# Designing a nanobody against RecX

The target is the regulatory protein RecX from *Chromobacterium violaceum*.

Target sequence: MAAEGKSLKARAAELLSRREYTRQELVRRLAPFADSEDELNAALDELAASNWQSDDRFARQFASSKGTKFGSRRLAQEMRQRGVDSDTIREALSGQDDLASAREQWRKKFGRLPADAAEKARQYRFLAQRGFPADVIRQVLAGGADDDFYED

Starting nanobody, numbered sequentially along the chain: EVQVVESGGGLVQPGGSLRLSCAASGFTSTIIIEYMGWYRQAPGNQHERVAIITDSGSTLYPDSVKGRFTISRDNAKNTGYLQMNSLKSEDTAVYYCATGADDDFGIFNEYWGQGTQVTVSS

Structure prediction before any mutation:
Amino acid sequence: MAAEGKSLKARAAELLSRREYTRQELVRRLAPFADSEDELNAALDELAASNWQSDDRFARQFASSKGTKFGSRRLAQEMRQRGVDSDTIREALSGQDDLASAREQWRKKFGRLPADAAEKARQYRFLAQRGFPADVIRQVLAGGADDDFYED
Amino acid sequence: EVQVVESGGGLVQPGGSLRLSCAASGFTSTIIIEYMGWYRQAPGNQHERVAIITDSGSTLYPDSVKGRFTISRDNAKNTGYLQMNSLKSEDTAVYYCATGADDDFGIFNEYWGQGTQVTVSS
Repeated sequence: MAAEGKSLKARAAELLSRREYTRQELVRRLAPFADSEDELNAALDELAASNWQSDDRFARQFASSKGTKFGSRRLAQEMRQRGVDSDTIREALSGQDDLASAREQWRKKFGRLPADAAEKARQYRFLAQRGFPADVIRQVLAGGADDDFYED
Repeated sequence: EVQVVESGGGLVQPGGSLRLSCAASGFTSTIIIEYMGWYRQAPGNQHERVAIITDSGSTLYPDSVKGRFTISRDNAKNTGYLQMNSLKSEDTAVYYCATGADDDFGIFNEYWGQGTQVTVSS
């Protein structure tokens, strides 16, 4: 049948024409249609060799598209869970500005510095849930004035 | 929260029929379930693919069930069905529904139900 006769390479290429995928994502999406693991690996090896599929391009696009809303800790975790190696993750996140992203998310959600400890805890939890590091969150909630702190 | 729930299992005689249902819920309204599939596992074995149907209606069956089993889906209800005819004792297994779709991050995940027992015994 036409749909049952479509090759794994053709199915993968169709997916890749819509967006970037990691190799591990393609393995999971295409395993239901594969008769063997060897067949699937051969198709994906060919697409990687021809640069149709790239974990590096996925990681760069993922960091760029999600990095304004989420912090580096969350982004790295998600990429790692999808099989991106640590060197590729590190390179993709090298341009991530967690402080700028956290300040923008804070401005959109709250727009005002916390008036008391309860509100500070609420604002902190919101940013922490998005994966921003604690030191970044502290800077955002202190009004970005950590360099004003001269305690001995 | 995404949930996948199977139903319709039971005891049936050889040659009989059963209809399994798979209800998927908890997806946001913009998520398309790219495929729904049925898998089965007999004791001591790994999962065996039984039937797959895509969002466009394309299907895939292994030779062991081809002609006897029919998968269908209702995209409006996010529900899939497996019509099992001419059942044999070797069809006895726990049947699992699995759905493939993107998560909130746009990364593909597969969501599994807890299974429903099908027993074919004289």

All structures and outcomes here are computed predictions, untested by experiment.

## 1. Ser58→Tyr

Put simply, Ser58→Tyr is predicted to make the binder hold the target less tightly. In CDR2, Ser58 only grazes target Arg11, and with tyrosine no reliable bound arrangement emerges. The large ring may be hard to accommodate. We keep the starting design.

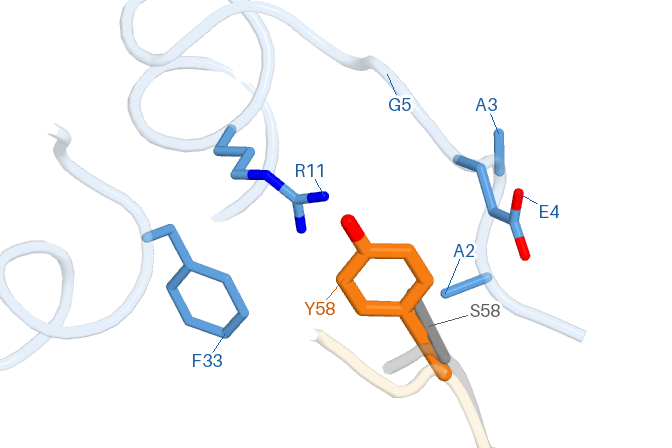
Ser58→Tyr near target Arg11 and Phe33, with the old side chain in gray, the new one in orange and target residues in blue. Here and below, any dashes link polar atoms that lie close in one sampled model; the text counts only contacts that most of the models share.

## 2. Leu60→Tyr

With Leu60→Tyr, predicted binding stays about level. Leu60, in CDR2, rests against target Phe33. Tyrosine could offer a similar nonpolar surface, but its placement is too uncertain to confirm this. Leucine stays.

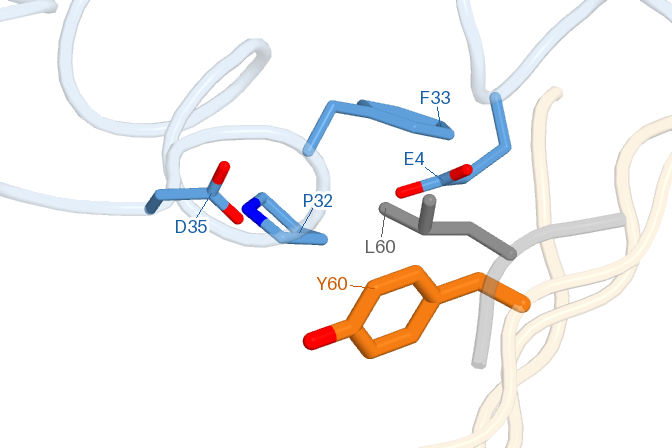
Leu60→Tyr beside target Pro32, Phe33 and Asp35.

## 3. Ile107→Gly

If we introduce Ile107→Gly, we expect roughly steady binding. This CDR3 isoleucine only brushes target Glu78 and Arg82, so removing its side chain may cost little, although the variant's binding mode is unresolved. We do not adopt it.

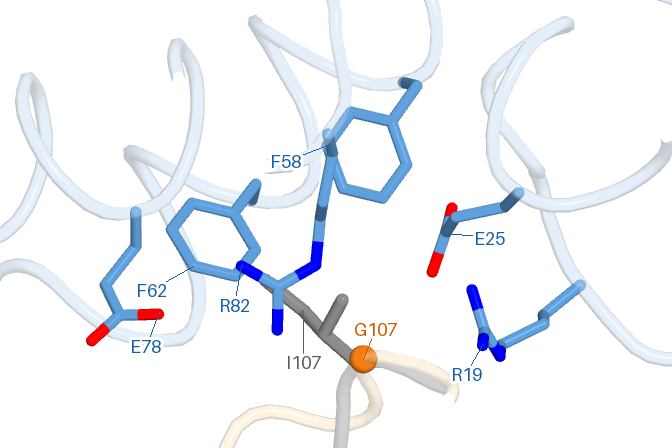
Ile107→Gly with target Phe62, Glu78 and Arg82.

## 4. Phe108→Tyr

In short, Phe108→Tyr probably loosens the predicted grip. Phe108, in CDR3, lies against target Arg28 and Arg29, whose long side chains and flat charged groups suit an aromatic ring. An added hydroxyl may fit less well, but we have no dependable structure to check. Phenylalanine stays.

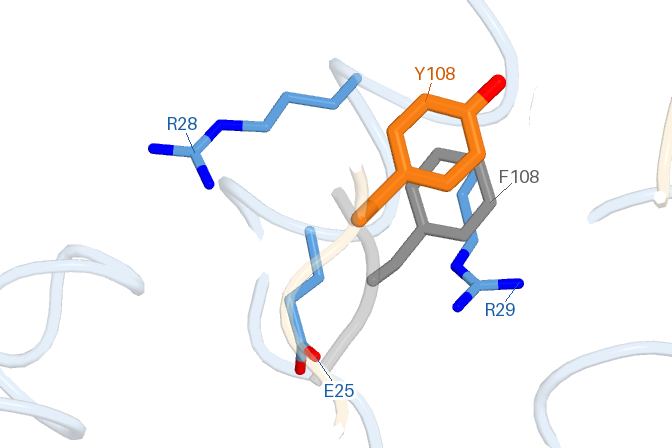
Phe108→Tyr beside target Glu25, Arg28 and Arg29.

## 5. Asp103→Asn

Note on Asp103→Asn: predicted binding probably goes down. Asp103, in CDR3, has no consistent target partner, and the variant cannot be placed reliably, so contacts do not explain the result. We keep aspartate.

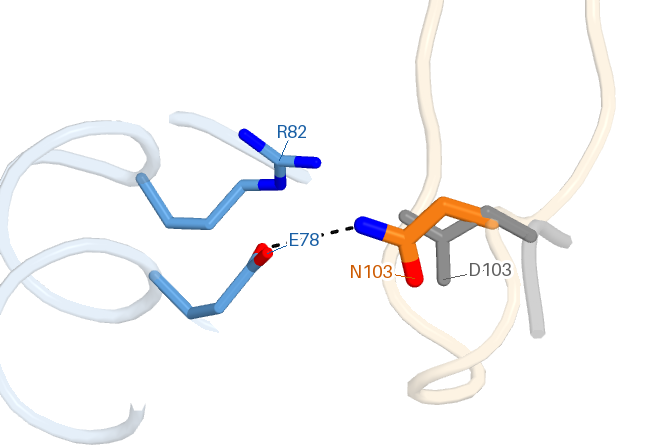
Asp103→Asn with target Glu78 and Arg82.

## 6. Thr54→Ile

If we make Thr54→Ile, the prediction is looser binding. Thr54, in CDR2, sits against target Phe33, whereas the variant finds no convincing fit. Isoleucine might seem a natural partner for a ring, but its extra bulk or missing hydroxyl may outweigh that. Threonine stays.

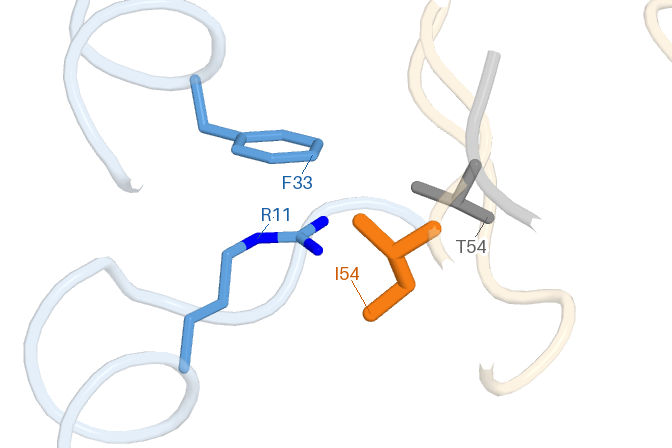
Thr54→Ile near target Arg11 and Phe33.

## 7. Leu60→Lys

Put simply, Leu60→Lys is predicted to make the binder stick more tightly. Where leucine leaned on target Phe33, lysine hydrogen-bonds to that residue's backbone and forms a salt bridge with target Asp35. Its long, positively charged side chain plausibly supplies what neither leucine nor tyrosine could.

Target Arg11 also becomes engaged, through a hydrogen bond with the binder's Glu34 backbone, packing with its Thr54 and a salt bridge with its Asp55. This variant becomes the best design so far.

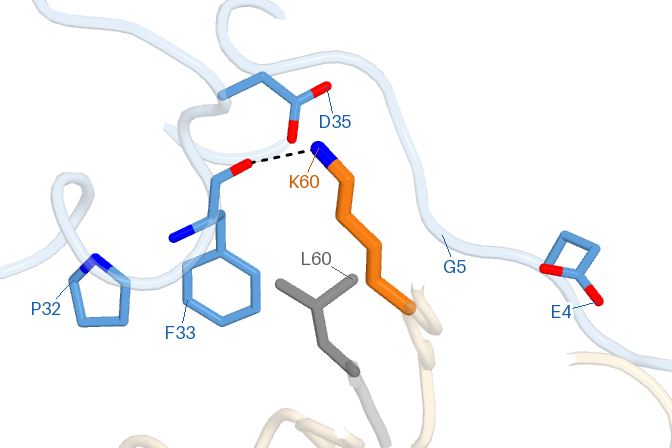
Leu60→Lys beside target Phe33 and Asp35.

## 8. Phe105→Trp

With Phe105→Trp, predicted binding falls sharply. In the best design so far, this CDR3 residue hydrogen-bonds through its backbone to target Arg82. The variant has no well-defined docking position, perhaps because the loop, with its present neighbors, cannot seat the larger ring. We set the variant aside.

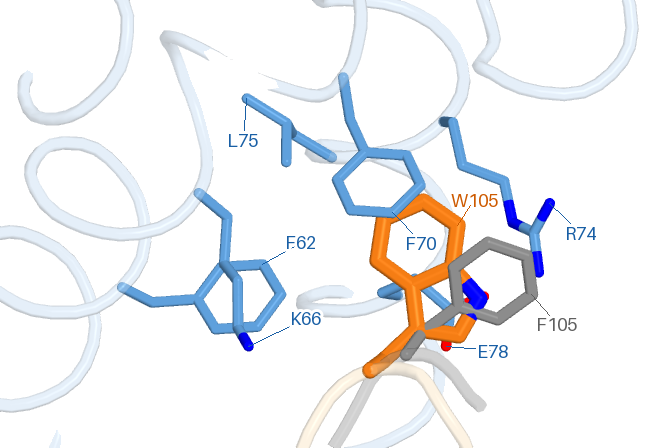
Phe105→Trp near target Phe62, Phe70 and Arg74, with the old binder overlaid on the new pose.

## 9. Phe108→Val

If we introduce Phe108→Val, we expect much looser binding. The ring that lay along target Arg28 and Arg29 is gone, and no trustworthy complex emerges. Short, branched valine probably cannot cover the same surface. We keep phenylalanine.

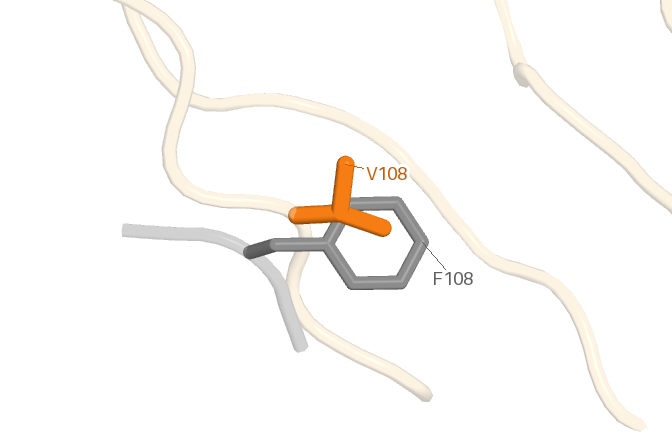
Phe108→Val, with the old binder overlaid on the new pose and no target residue close enough to draw.

## 10. Thr59→Ser

In short, Thr59→Ser tightens the predicted grip. Thr59, in CDR2, hydrogen-bonds to the backbone of target Ala3 and shares a backbone-to-backbone hydrogen bond with target Gly5. Serine, smaller by a methyl group, merely skims target Ala2, so the contacts do not account for the gain. The best design so far now carries Ser59 and Lys60.

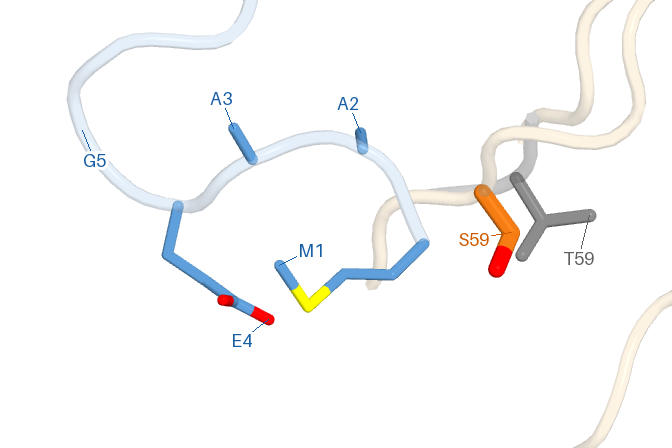
Thr59→Ser near target Ala2, Ala3 and Gly5.

## 11. Ile31→Val and Asp55→Tyr

Note on Ile31→Val with Asp55→Tyr: predicted binding drops steeply. Ile31, in CDR1, makes no lasting target contact, while Asp55, in CDR2, forms salt bridges with target Arg11 and Arg18. The new arrangement is uncertain. Losing the negative charge is a plausible cause, but this variant cannot separate the two changes. Neither is kept.

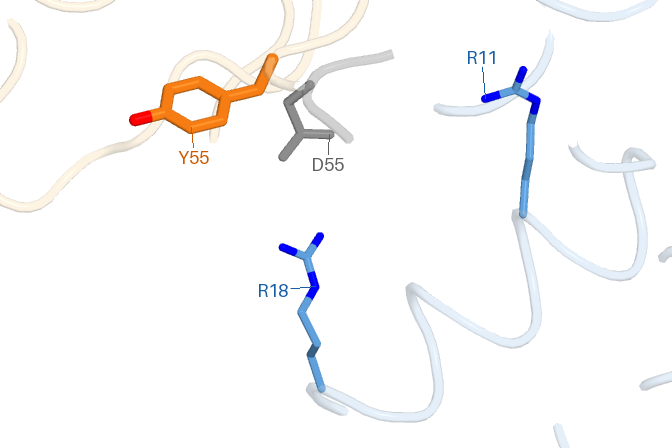
Asp55→Tyr beside target Arg11 and Arg18.

## 12. Gly57→Val

If we make Gly57→Val, the prediction is far weaker binding. Gly57 has no stable contact with the target, and the variant settles into no clear position, so contacts offer no explanation. CDR2 may need a backbone shape that glycine adopts easily and valine resists. Glycine stays.

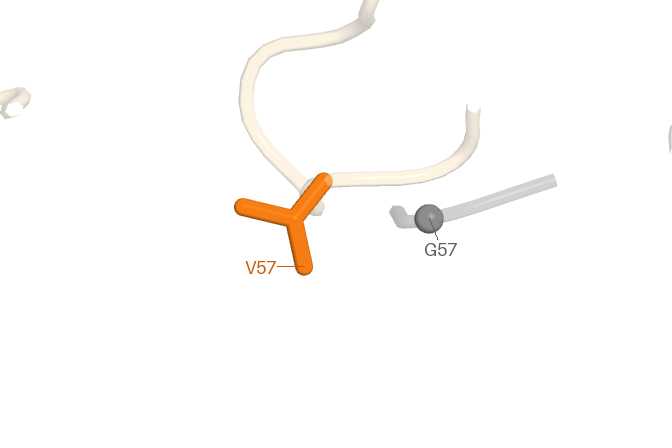
Gly57→Val, with no target residue near enough to show.

## 13. Phe108→Tyr

Put simply, Phe108→Tyr, now alongside Ser59 and Lys60, is predicted to make the binder stick less tightly. Tyrosine still lies against target Arg28 and Arg29, and its backbone adds a hydrogen bond to Arg28. Binder Arg49 gains packing with target Pro32, and binder Ser59 both touches target Ala2 and hydrogen-bonds to its backbone.

However, the binder's Glu34 backbone loses its hydrogen bond to target Arg11. That loss may contribute, though the contacts give no clear answer: added contacts need not mean stronger predicted binding. We retain phenylalanine.

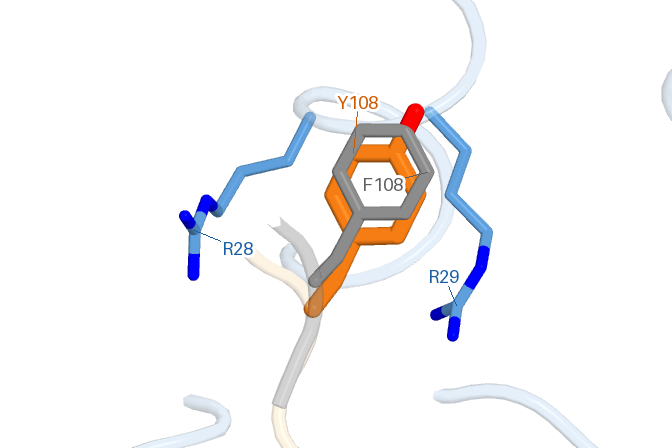
Phe108→Tyr with target Arg28 and Arg29.

## 14. Glu34→Asp and Ile52→Met

With Glu34→Asp and Ile52→Met together, predicted binding goes down a long way. Glu34, in CDR1, forms a salt bridge with target Arg29 besides its backbone bond to target Arg11. Ile52, in CDR2, nestles against target Pro32 and Phe33. The variant's contacts cannot be assigned reliably. A shorter acid may fall out of reach, or flexible methionine may fit less snugly, and we cannot say which matters. Both are discarded.

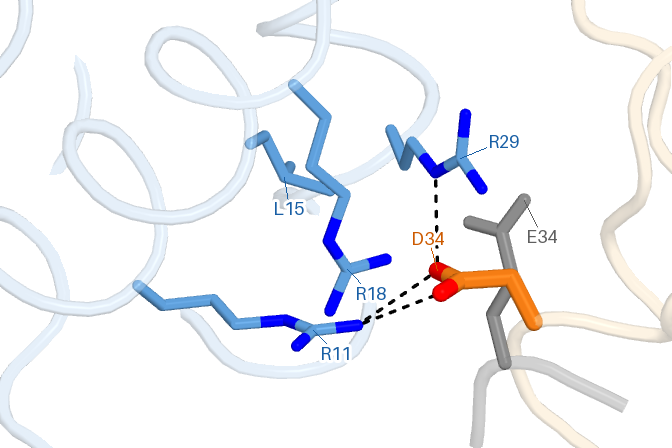
Glu34→Asp among target Arg11, Leu15, Arg18 and Arg29.

## 15. Tyr35→Met

If we introduce Tyr35→Met, we expect much weaker binding. This CDR1 tyrosine presses against target Pro32 and Phe33, while methionine yields no dependable complex. A flat aromatic face probably suits those two rings better than a flexible chain does. Tyrosine stays.

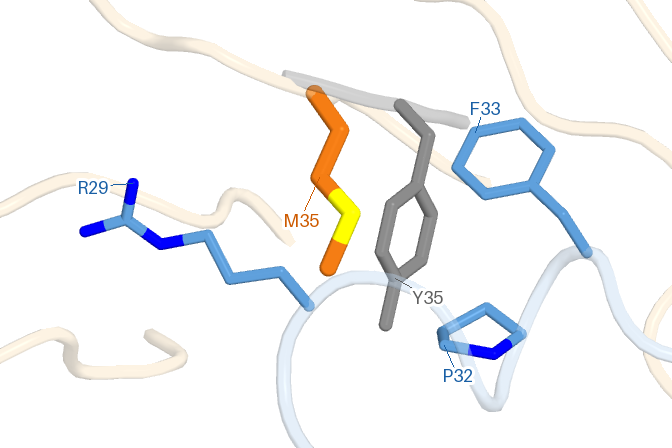
Tyr35→Met beside target Arg29, Pro32 and Phe33.

## 16. Ser58→Val

In short, Ser58→Val leaves the predicted grip about as it was. Neither side chain holds a steady target contact, and a new salt bridge between binder Lys60 and target Glu4 brings no evident benefit. Given the earlier tyrosine result, this position seems to tolerate small residues better than bulky ones. We keep serine.

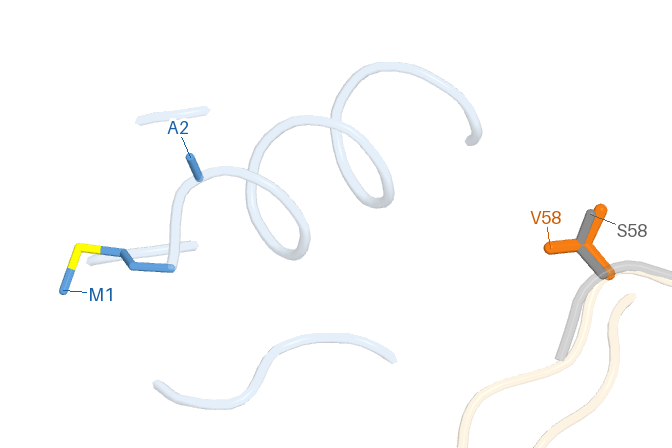
Ser58→Val near target Met1 and Ala2.

## 17. Asp55→Glu

Note on Asp55→Glu: predicted binding falls greatly. Aspartate pairs with target Arg11 and Arg18, whereas the glutamate variant has no reliable bound structure. The charge is unchanged and the side chain is just one methylene longer, which suggests that geometry matters here as well as charge. Aspartate stays.

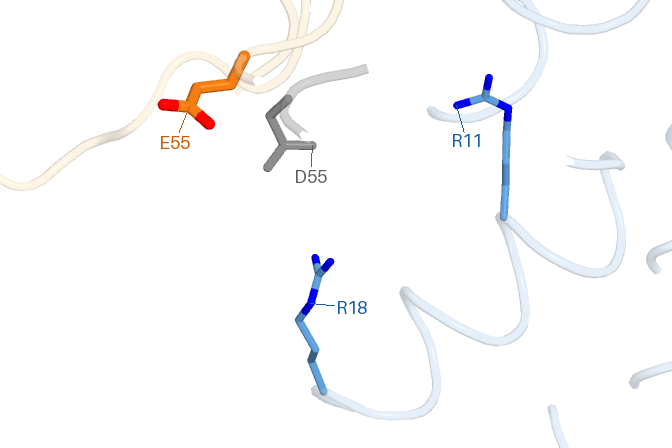
Asp55→Glu beside target Arg11 and Arg18.

## 18. Phe105→Trp and Ile107→Arg

If we introduce Phe105→Trp and Ile107→Arg together, the prediction is tighter binding. In the best design so far, Phe105 only grazes target Arg82, and Ile107 has no steady partner. Trp105 now settles among target Phe62, Lys66, Phe70, Arg74, Leu75 and Glu78, and its backbone hydrogen-bonds to target Arg82. Arg107 forms a salt bridge with target Glu78, despite approaching the like charges of target Arg74 and Arg82.

Tryptophan alone fared much worse in variant 8, so arginine may help seat the ring. But that variant also lacked Ser59, and arginine is never tried alone, so the credit belongs to the pair. We keep both.

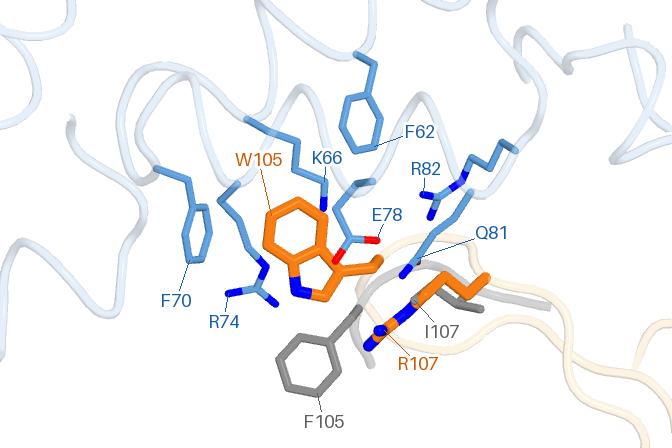
Phe105→Trp and Ile107→Arg near target Phe62, Phe70, Arg74, Glu78 and Arg82, with the old binder overlaid on the new pose.

## What RecX wants from a binder

The best design overall carries Thr59→Ser, Leu60→Lys, Phe105→Trp and Ile107→Arg. It is predicted to bind far better than the start, with moderate confidence in the modelled interface.

Final sequence: EVQVVESGGGLVQPGGSLRLSCAASGFTSTIIIEYMGWYRQAPGNQHERVAIITDSGSSKYPDSVKGRFTISRDNAKNTGYLQMNSLKSEDTAVYYCATGADDDWGRFNEYWGQGTQVTVSS

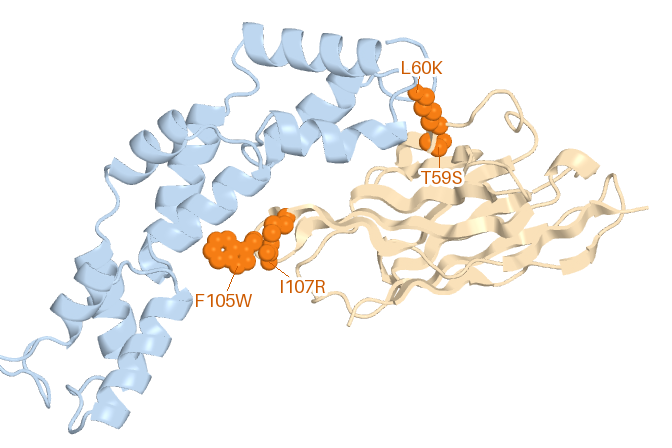
The final complex, with the target in pale blue, the binder in pale orange and the changed side chains as orange spheres.

The predictions favor well-placed acids facing the target's arginines: binder Glu34 meets Arg29, Asp55 meets Arg11 and Arg18, and Asp102 meets Arg19 and Arg29. Conversely, binder Arg49 and Lys60 supply positive charge to target Asp35.

They also favor close packing, with the binder's aromatic Tyr35 and aliphatic Ile52 against target Pro32 and Phe33, its compact Thr54 against target Arg11 and Phe33, and its Phe108 ring along target Arg28 and Arg29. Binder Trp105 is favored on the patch around target Phe62 and Phe70 when accompanied by Arg107. Serine is preferred at binder position 59, for unclear reasons.

In the binder, the predictions argue against lengthening Asp55, replacing the rings of Tyr35 or Phe108, enlarging Thr54 or Gly57, placing a large ring at position 58 and, probably, neutralizing Asp103.